Q: The target is a NIPSNAP domain-containing protein from a Euryarchaeota archaeon, and the binder is an antibody Fv, numbered sequentially along each chain.

Target: MDKDRKERRVTLTDAFRMRRSGVNMLYMTSFNVKEGRVREFQTWIKNNEDVMQKSAPRGWTYRGTYGYVLGFGRYGGAQLWECNKYGDFDAWREHSDPGWTRIAEEFDGFLSEQPGESVLLREMGDVKVIEAKKPKK

Starting design: VH: EVQLVESGAEVKKPGSSVKVSCKASGGTFSTSRISWVRQAPGQGLEWMGRIIPKSDTTRYAQKFQGRVTITADESTSTAYMELSSLRSEDTAVYYCARMERHGNFYFLDYWGQGTTVTVSS VL: QSALTQPASVSGSLGQSVTISCTGTSSDLFALGAASWYQQHPGKAPNLMIYDSNRASGVSNRFSGSKSGNTASLTISGLQAEDEADYYCSSNDVFPMLVFGGGTKLTVL

Folding the sequences together gives this model.
Amino acid sequence: MDKDRKERRVTLTDAFRMRRSGVNMLYMTSFNVKEGRVREFQTWIKNNEDVMQKSAPRGWTYRGTYGYVLGFGRYGGAQLWECNKYGDFDAWREHSDPGWTRIAEEFDGFLSEQPGESVLLREMGDVKVIEAKKPKK
Amino acid sequence: EVQLVESGAEVKKPGSSVKVSCKASGGTFSTSRISWVRQAPGQGLEWMGRIIPKSDTTRYAQKFQGRVTITADESTSTAYMELSSLRSEDTAVYYCARMERHGNFYFLDYWGQGTTVTVSS
Amino acid sequence: QSALTQPASVSGSLGQSVTISCTGTSSDLFALGAASWYQQHPGKAPNLMIYDSNRASGVSNRFSGSKSGNTASLTISGLQAEDEADYYCSSNDVFPMLVFGGGTKLTVL
């Protein structure tokens, strides 16, 4: 039955969850992996995603590391983080955790010599979300 | 005490290459990060790139991608910066500096004395 | 053109205080990276003075760094003649890539 696909979709339900917790911001980094190391990097991500979330700075939620599927050529990968407020960046800068430091250094070792890019995103339709039923399609 | 000593001044013709050395002493070279920064006459500082010698991991500023090569030799505690296809606007003082980390941010805590490279047409 | 904007020059009288600003053109530049400040006297290499709010070893407590929003500030109190120099701010992104401001010439009157 195809209903499992609808129930497993991470779409509008996740957006409503974000809005209900207040104003959330998404921090997105975009990067390229060293030539010939993409499969090794994918395996590394899978083995270390638990540490990424567990060792994350206070106020930060790991949302995933993604490969670009449809896009025009500048980057092969992206990583998404969520925070609640600008003050959470102070926690990020000052964060000193051995697990975090290890994954940050190992992650850096996979990246190409070319510069990456980062952006901080805020929802443009930032409106108060009243508790509502799941949207019906 | 950490010291960074660079090679001597160079005079080069357009189209040639230059290789500047940076010998580190008084610290732990293998675990350091070595950056290269240049400064054209009367101008500001411009970060070129860096290397982590232990992992041989390099990163270059976009402006220099394809022309700069940064290498290191752990056995001599020496980093190198090679800039190819030189132009007159590459005339500058070239500094090496140690890149340190505090939490999740970085800075340059020790600097070499600088190497003057003159590209004369 | 630099991601960090500094005033070209500032001046102050002996014994007074001066503040040098450094503003990022990207709203996240000082979010993840911290401002670092370097002093450069003519003909010499830069010296690290401040990284975030910390003073480098041997730096006088007359120097302090702070940040508000996307602007970092270097404050020098009790100005002395030897403080006359060029001052550069710097920050990094998450990768890290470092960037410098255009520099500020401090004149002590």

Where do they meet?

A: All structures and binding outcomes here are computed predictions, not measurements. Residues marked VH or VL are the antibody's; the rest are the target's. VH Arg33, Arg50 and Arg59 face acidic Glu105 and Asp108 on a helix, while VH Asn104 meets Trp92, Arg93 and Trp100. VL lays hydrophobic side chains against Tyr27, Thr29, Phe89, Leu111 and Pro115.

Q: Taking that as the working design, what is the net effect of VH R59Y + VL D52W?

A: A predicted net loss in binding. Tyrosine cannot reproduce VH Arg59's salt bridge with Asp108, which may outweigh ending the repulsion between VL Asp52 and Glu94. The candidate has no reliable pose to confirm this.

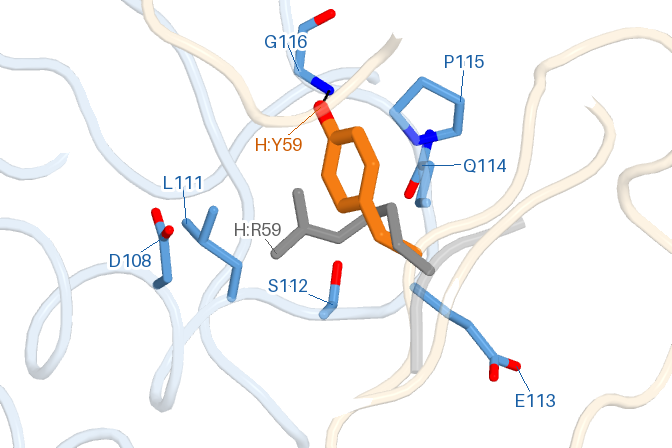
VH R59Y near target Asp108, Ser112 and Glu113, with the old side chain gray, the new one orange and target residues blue. Here and below, any dashes link polar atoms that lie close in one sampled model; a bond that most other predictions lack is treated as absent in the text.

Q: Suppose someone swaps in VH N104E + F105Q. Is that an upgrade?

A: No, a large predicted downgrade. In CDR-H3, VH Asn104 hydrogen-bonds to Trp100 and the Trp92 backbone, while VH Phe105 only grazes Arg93. The new arrangement is uncertain, but glutamate lacks asparagine's side-chain hydrogen-bond donor.

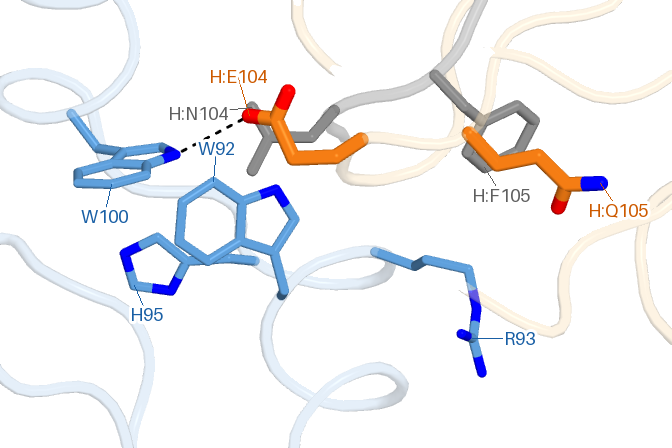
VH N104E + F105Q beside target Trp92, Arg93 and Trp100.

Q: Before I order VH R50D + VL F95H, does it hurt binding?

A: Yes, predicted binding suffers badly. An acid replaces Asp108's salt-bridge partner, and polar histidine replaces the ring lying against Thr29, Leu111, Gly116 and Glu117. Either could be responsible, and the candidate cannot be placed reliably.

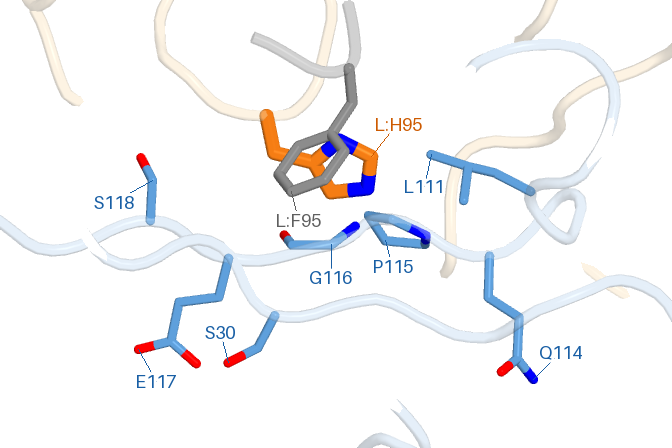
VL F95H laid onto the earlier pose, near target Leu111, Gly116 and Glu117.

Q: Should I expect VH I52L + VL A31F to leave binding intact, or change it?

A: Expect a change for the better, making this the working design. VL Phe31 keeps alanine's backbone hydrogen bond to Arg93, VH position 52 loses a faint touch on Asp108, and VH Arg33 gains a salt bridge there. These contacts don't reveal which mutation helps.

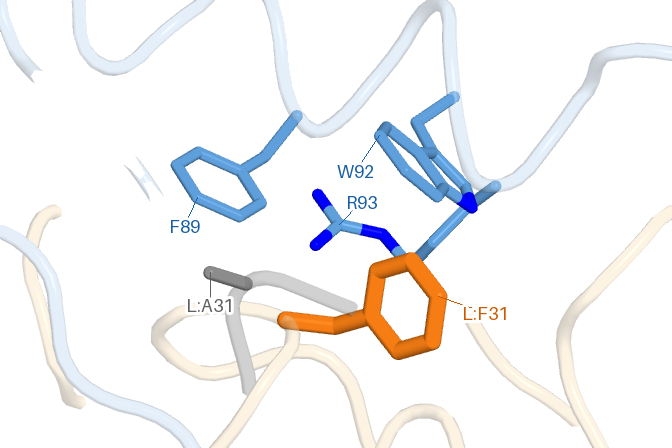
VL A31F beside target Phe89, Trp92 and Arg93.

Q: What is the net effect of VH D56G + VL F31E?

A: A large modelled loss, with no dependable pose. VH Asp56 only brushes Lys34, but glycine may loosen CDR-H2. Alternatively, a charge at VL position 31 may suit the aromatic surroundings of Phe89 poorly.

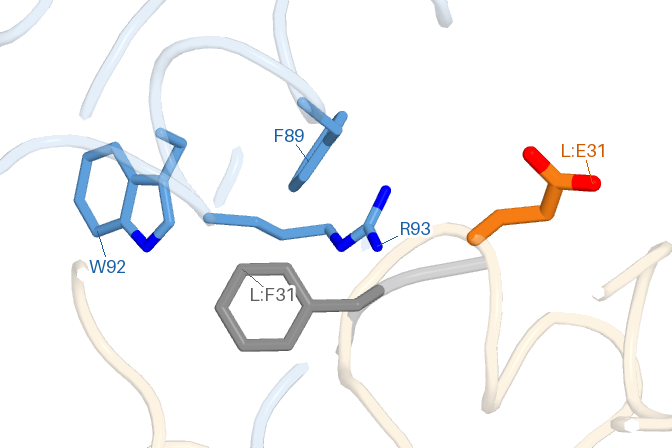
VL F31E beside target Phe89, Trp92 and Arg93.

Q: Would swapping in VH T58K + VL V94E be an upgrade?

A: No, more of a wash in the prediction, so neither is kept. VH Thr58's hydrogen bond to Glu113 goes. VL position 94 still lies against Thr29, trading its Trp92 contact for hydrogen bonds to Tyr27 and Ser118. Gains and losses may cancel.

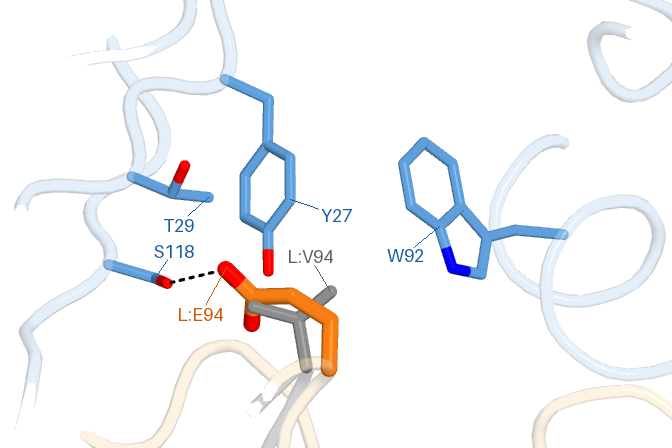
VL V94E among target Tyr27, Thr29, Trp92 and Ser118.

Q: Before VH R33Y + Y106F goes on the order sheet, does it hurt?

A: No, it is predicted to help, and both mutations join the working design. VH position 33 gives up its Asp108 salt bridge, but VH Arg101 now pairs with Glu105, and VH Leu52 rests against that glutamate. VH position 106 makes no stable target contact either way, so the benefit seems indirect.

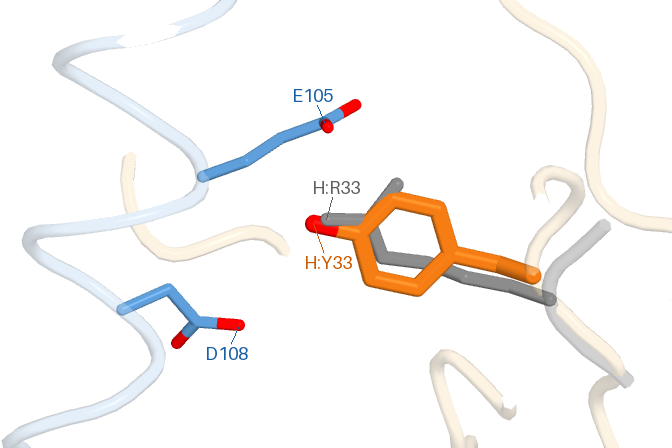
VH R33Y near target Glu105 and Asp108.

Q: Does VH R101K + VL F30V leave binding intact, or change it?

A: It changes predicted binding for the worse. VH Lys101 hydrogen-bonds to Thr101 instead of pairing with Glu105. VL Phe30 spans Phe89, Trp92 and Arg93, whereas the smaller valine meets Tyr27 and Phe89. Both lost reaches could matter.

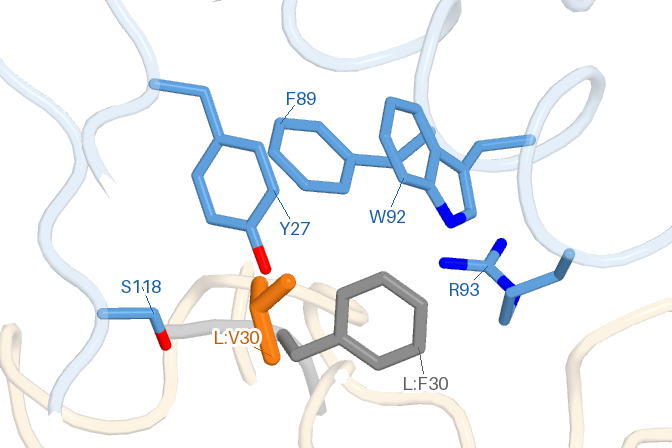
VL F30V among target Tyr27, Phe89, Trp92 and Arg93.

Q: What is the net result of VH G103K + VL L29I?

A: A computed loss. VH Lys103 leans on Glu94 and Ser96, which glycine only skims, but VH Asn104 loses its Trp100 hydrogen bond, suggesting that bulk disturbs the loop. VL Ile29 also drops leucine's hydrophobic contacts with Val119 and Leu120.

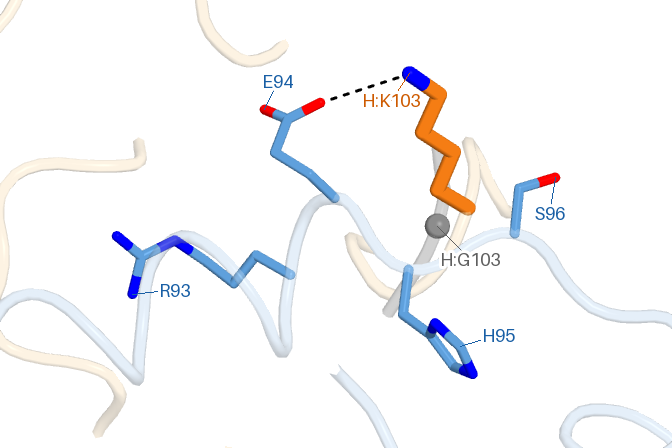
VH G103K beside target Arg93, Glu94, His95 and Ser96.

Q: Suppose VH T58I + VL F31I goes in. An upgrade?

A: No, a predicted downgrade. VL Ile31 keeps the Arg93 backbone bond and adds contact with Phe89, but VH Ile58 has no hydroxyl for Glu113. VH Lys54's salt bridge with Glu105 and VH Arg59's bond to Ser112 also disappear, perhaps outweighing gains elsewhere.

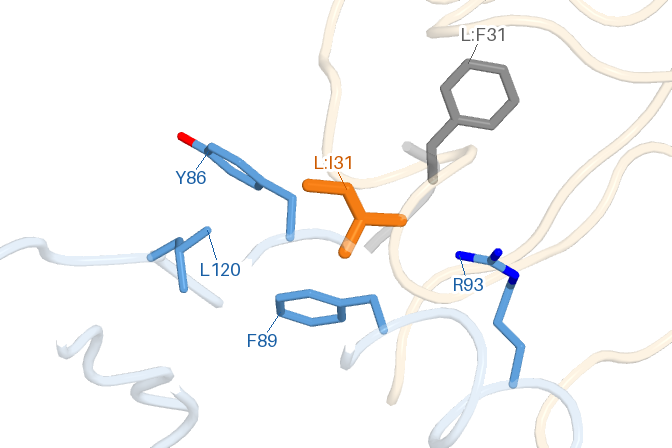
VL F31I near target Tyr86, Phe89, Arg93 and Leu120.

Q: Before I order VH G103K + VL V94G, does binding suffer?

A: Yes, severely in the prediction. VH Lys103 again meets Glu94, and the Trp100 bond again vanishes. VL Gly94 sheds valine's packing against Tyr27, Thr29 and Trp92, plausibly leaving a gap that the earlier glutamate does not.

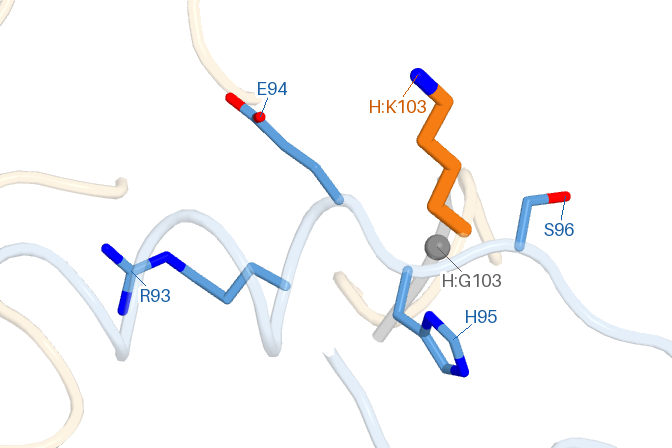
VH G103K near target Glu94, His95 and Ser96.

Q: Should I expect VH L52R + T58N to change binding?

A: Expect it to stay about intact, and the working design stands. VH Arg52 adds a salt bridge with Glu105, but VH Lys54 loses its own, so one cation may simply replace another. Hydrogen bonds from VH positions 58 and 60 to Glu113 disappear, while the CDR-H2 backbone picks up Lys34.

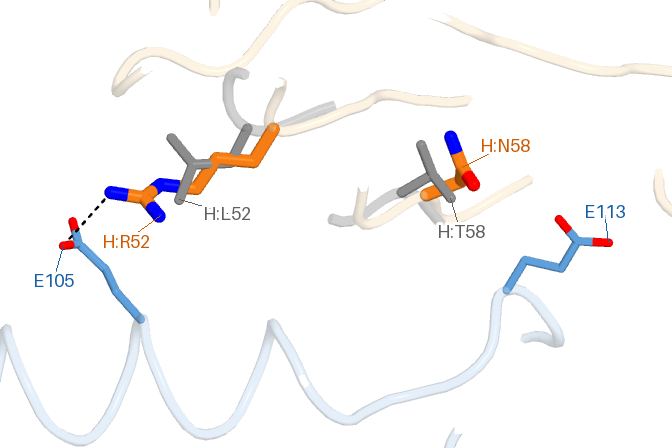
VH L52R + T58N with target Glu105 and Glu113.

Q: What is the net effect of VH R59H + VL F30I?

A: A large predicted loss, and the antibody shifts position. VH Arg59 pairs with Asp108 and reaches Leu111 and the Ser112 and Gln114 backbones; the shorter histidine only hydrogen-bonds to Asp108. VL Ile30 keeps Phe89 and gains Tyr27, but loses the ring's packing against Trp92 and Arg93.

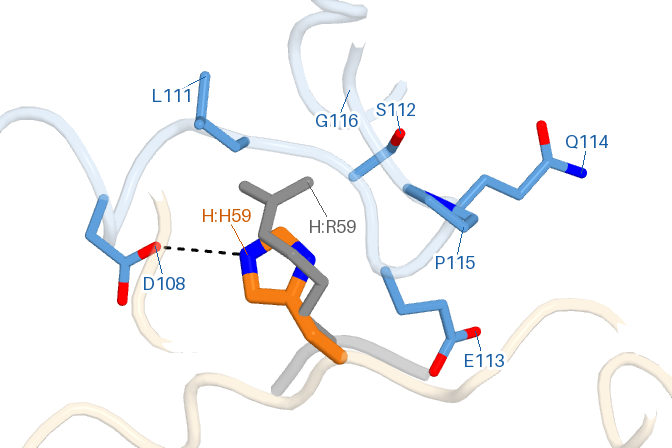
VH R59H beside target Asp108, Leu111, Ser112 and Gln114.

Q: Would VH R50S + G103A be an upgrade?

A: No, a steep modelled downgrade. Serine cannot replace VH Arg50's salt bridge with Asp108, and even a methyl at VH position 103 might crowd the loop. Without a trustworthy pose, both explanations remain tentative.

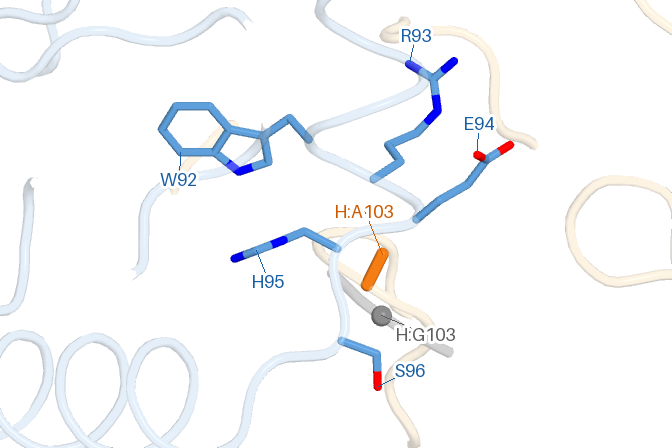
VH G103A laid onto the earlier pose, beside target Trp92 through Ser96.

Q: Before I write down VL F31I + A34G, does it hurt?

A: Yes, predicted binding suffers. VL Ile31 again adds Phe89 and retains the backbone bond, but VL Gly34 lacks the methyl that rests on Arg93, and VL Val94 loses Trp92. The fit around this helix may be looser.

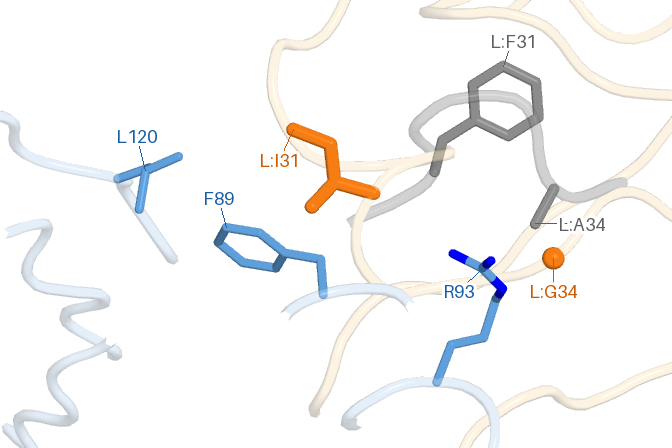
VL F31I + A34G near target Phe89, Arg93 and Leu120, with the old binder laid onto the new pose.

Q: Should VH K54A + VL M97Y leave binding intact, or change it?

A: Expect a change much for the worse. Alanine removes VH Lys54's salt bridge with Glu105, and VH Leu52 loses that residue too. VL Tyr97 only skims Pro115, where flexible methionine may settle more easily.

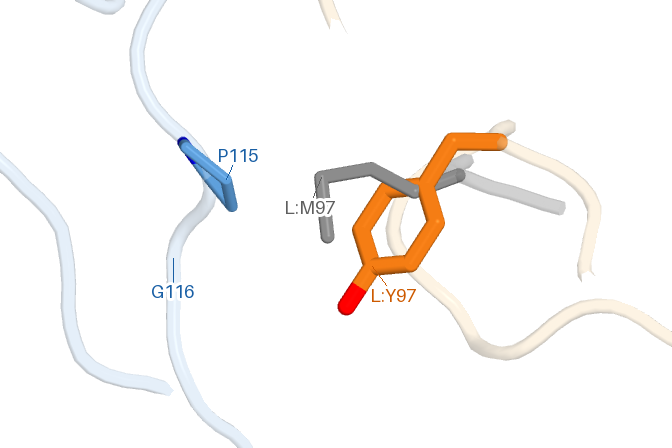
VL M97Y beside target Pro115 and Gly116.

Q: What is the net effect of VH N104T + VL M97Y?

A: A large computed loss. VH Thr104 keeps hydrogen bonds to Trp92 and Arg93 but misses Trp100, and VH Arg59 loses Gln114. VL Tyr97 does lie against Pro115 here. Threonine's shorter reach is a plausible cause, though tyrosine may contribute.

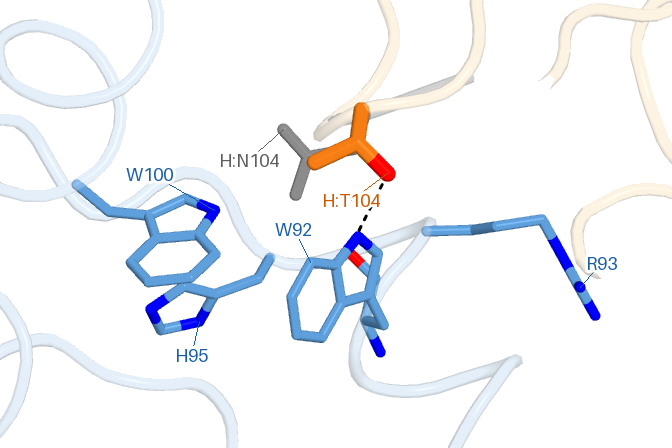
VH N104T among target Trp92, Arg93 and Trp100.

Q: Which candidate comes out best overall?

A: The one carrying VH R33Y + I52L + Y106F and VL A31F. It is predicted to bind far better than the start, with a confidently modelled interface.

Final design: VH: EVQLVESGAEVKKPGSSVKVSCKASGGTFSTSYISWVRQAPGQGLEWMGRILPKSDTTRYAQKFQGRVTITADESTSTAYMELSSLRSEDTAVYYCARMERHGNFFFLDYWGQGTTVTVSS VL: QSALTQPASVSGSLGQSVTISCTGTSSDLFFLGAASWYQQHPGKAPNLMIYDSNRASGVSNRFSGSKSGNTASLTISGLQAEDEADYYCSSNDVFPMLVFGGGTKLTVL

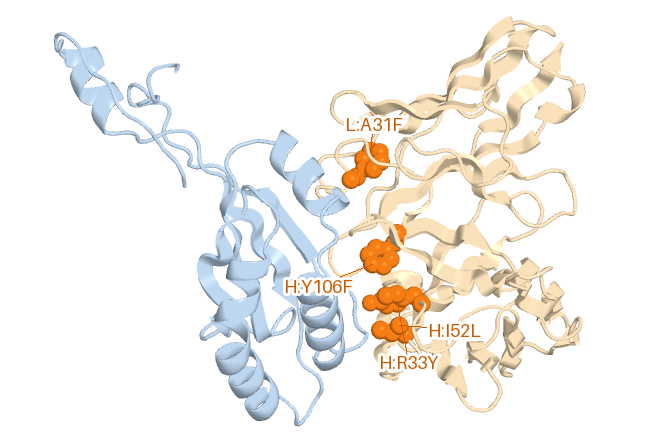
The whole final complex, target pale blue and binder pale orange, with side chains that differ from the start as orange spheres.

Q: So what does this target want from a binder?

A: The mutations come in pairs, so individual preferences are inferences. The predictions favor long, positive side chains facing the acidic helix: VH Arg50 and Arg59 for Asp108, and VH Lys54 and Arg101 for Glu105. Further positive charge at VH positions 33 or 52 shows no clear benefit. In CDR-H3, they favor tiny VH Gly103 beside VH Asn104, whose amide links Trp92 and Trp100.

On the other chain, they favor aromatic VL Phe30, Phe31 and Phe95, supported by hydrophobic VL Leu29, Ala34, Val94 and Met97, although VL position 94 may also accept a hydrogen-bonding glutamate. They argue against removing those favored cations, adding bulk at VH position 103, replacing VH Asn104, or trimming the VL side chains that cover Phe89, Trp92 and Arg93.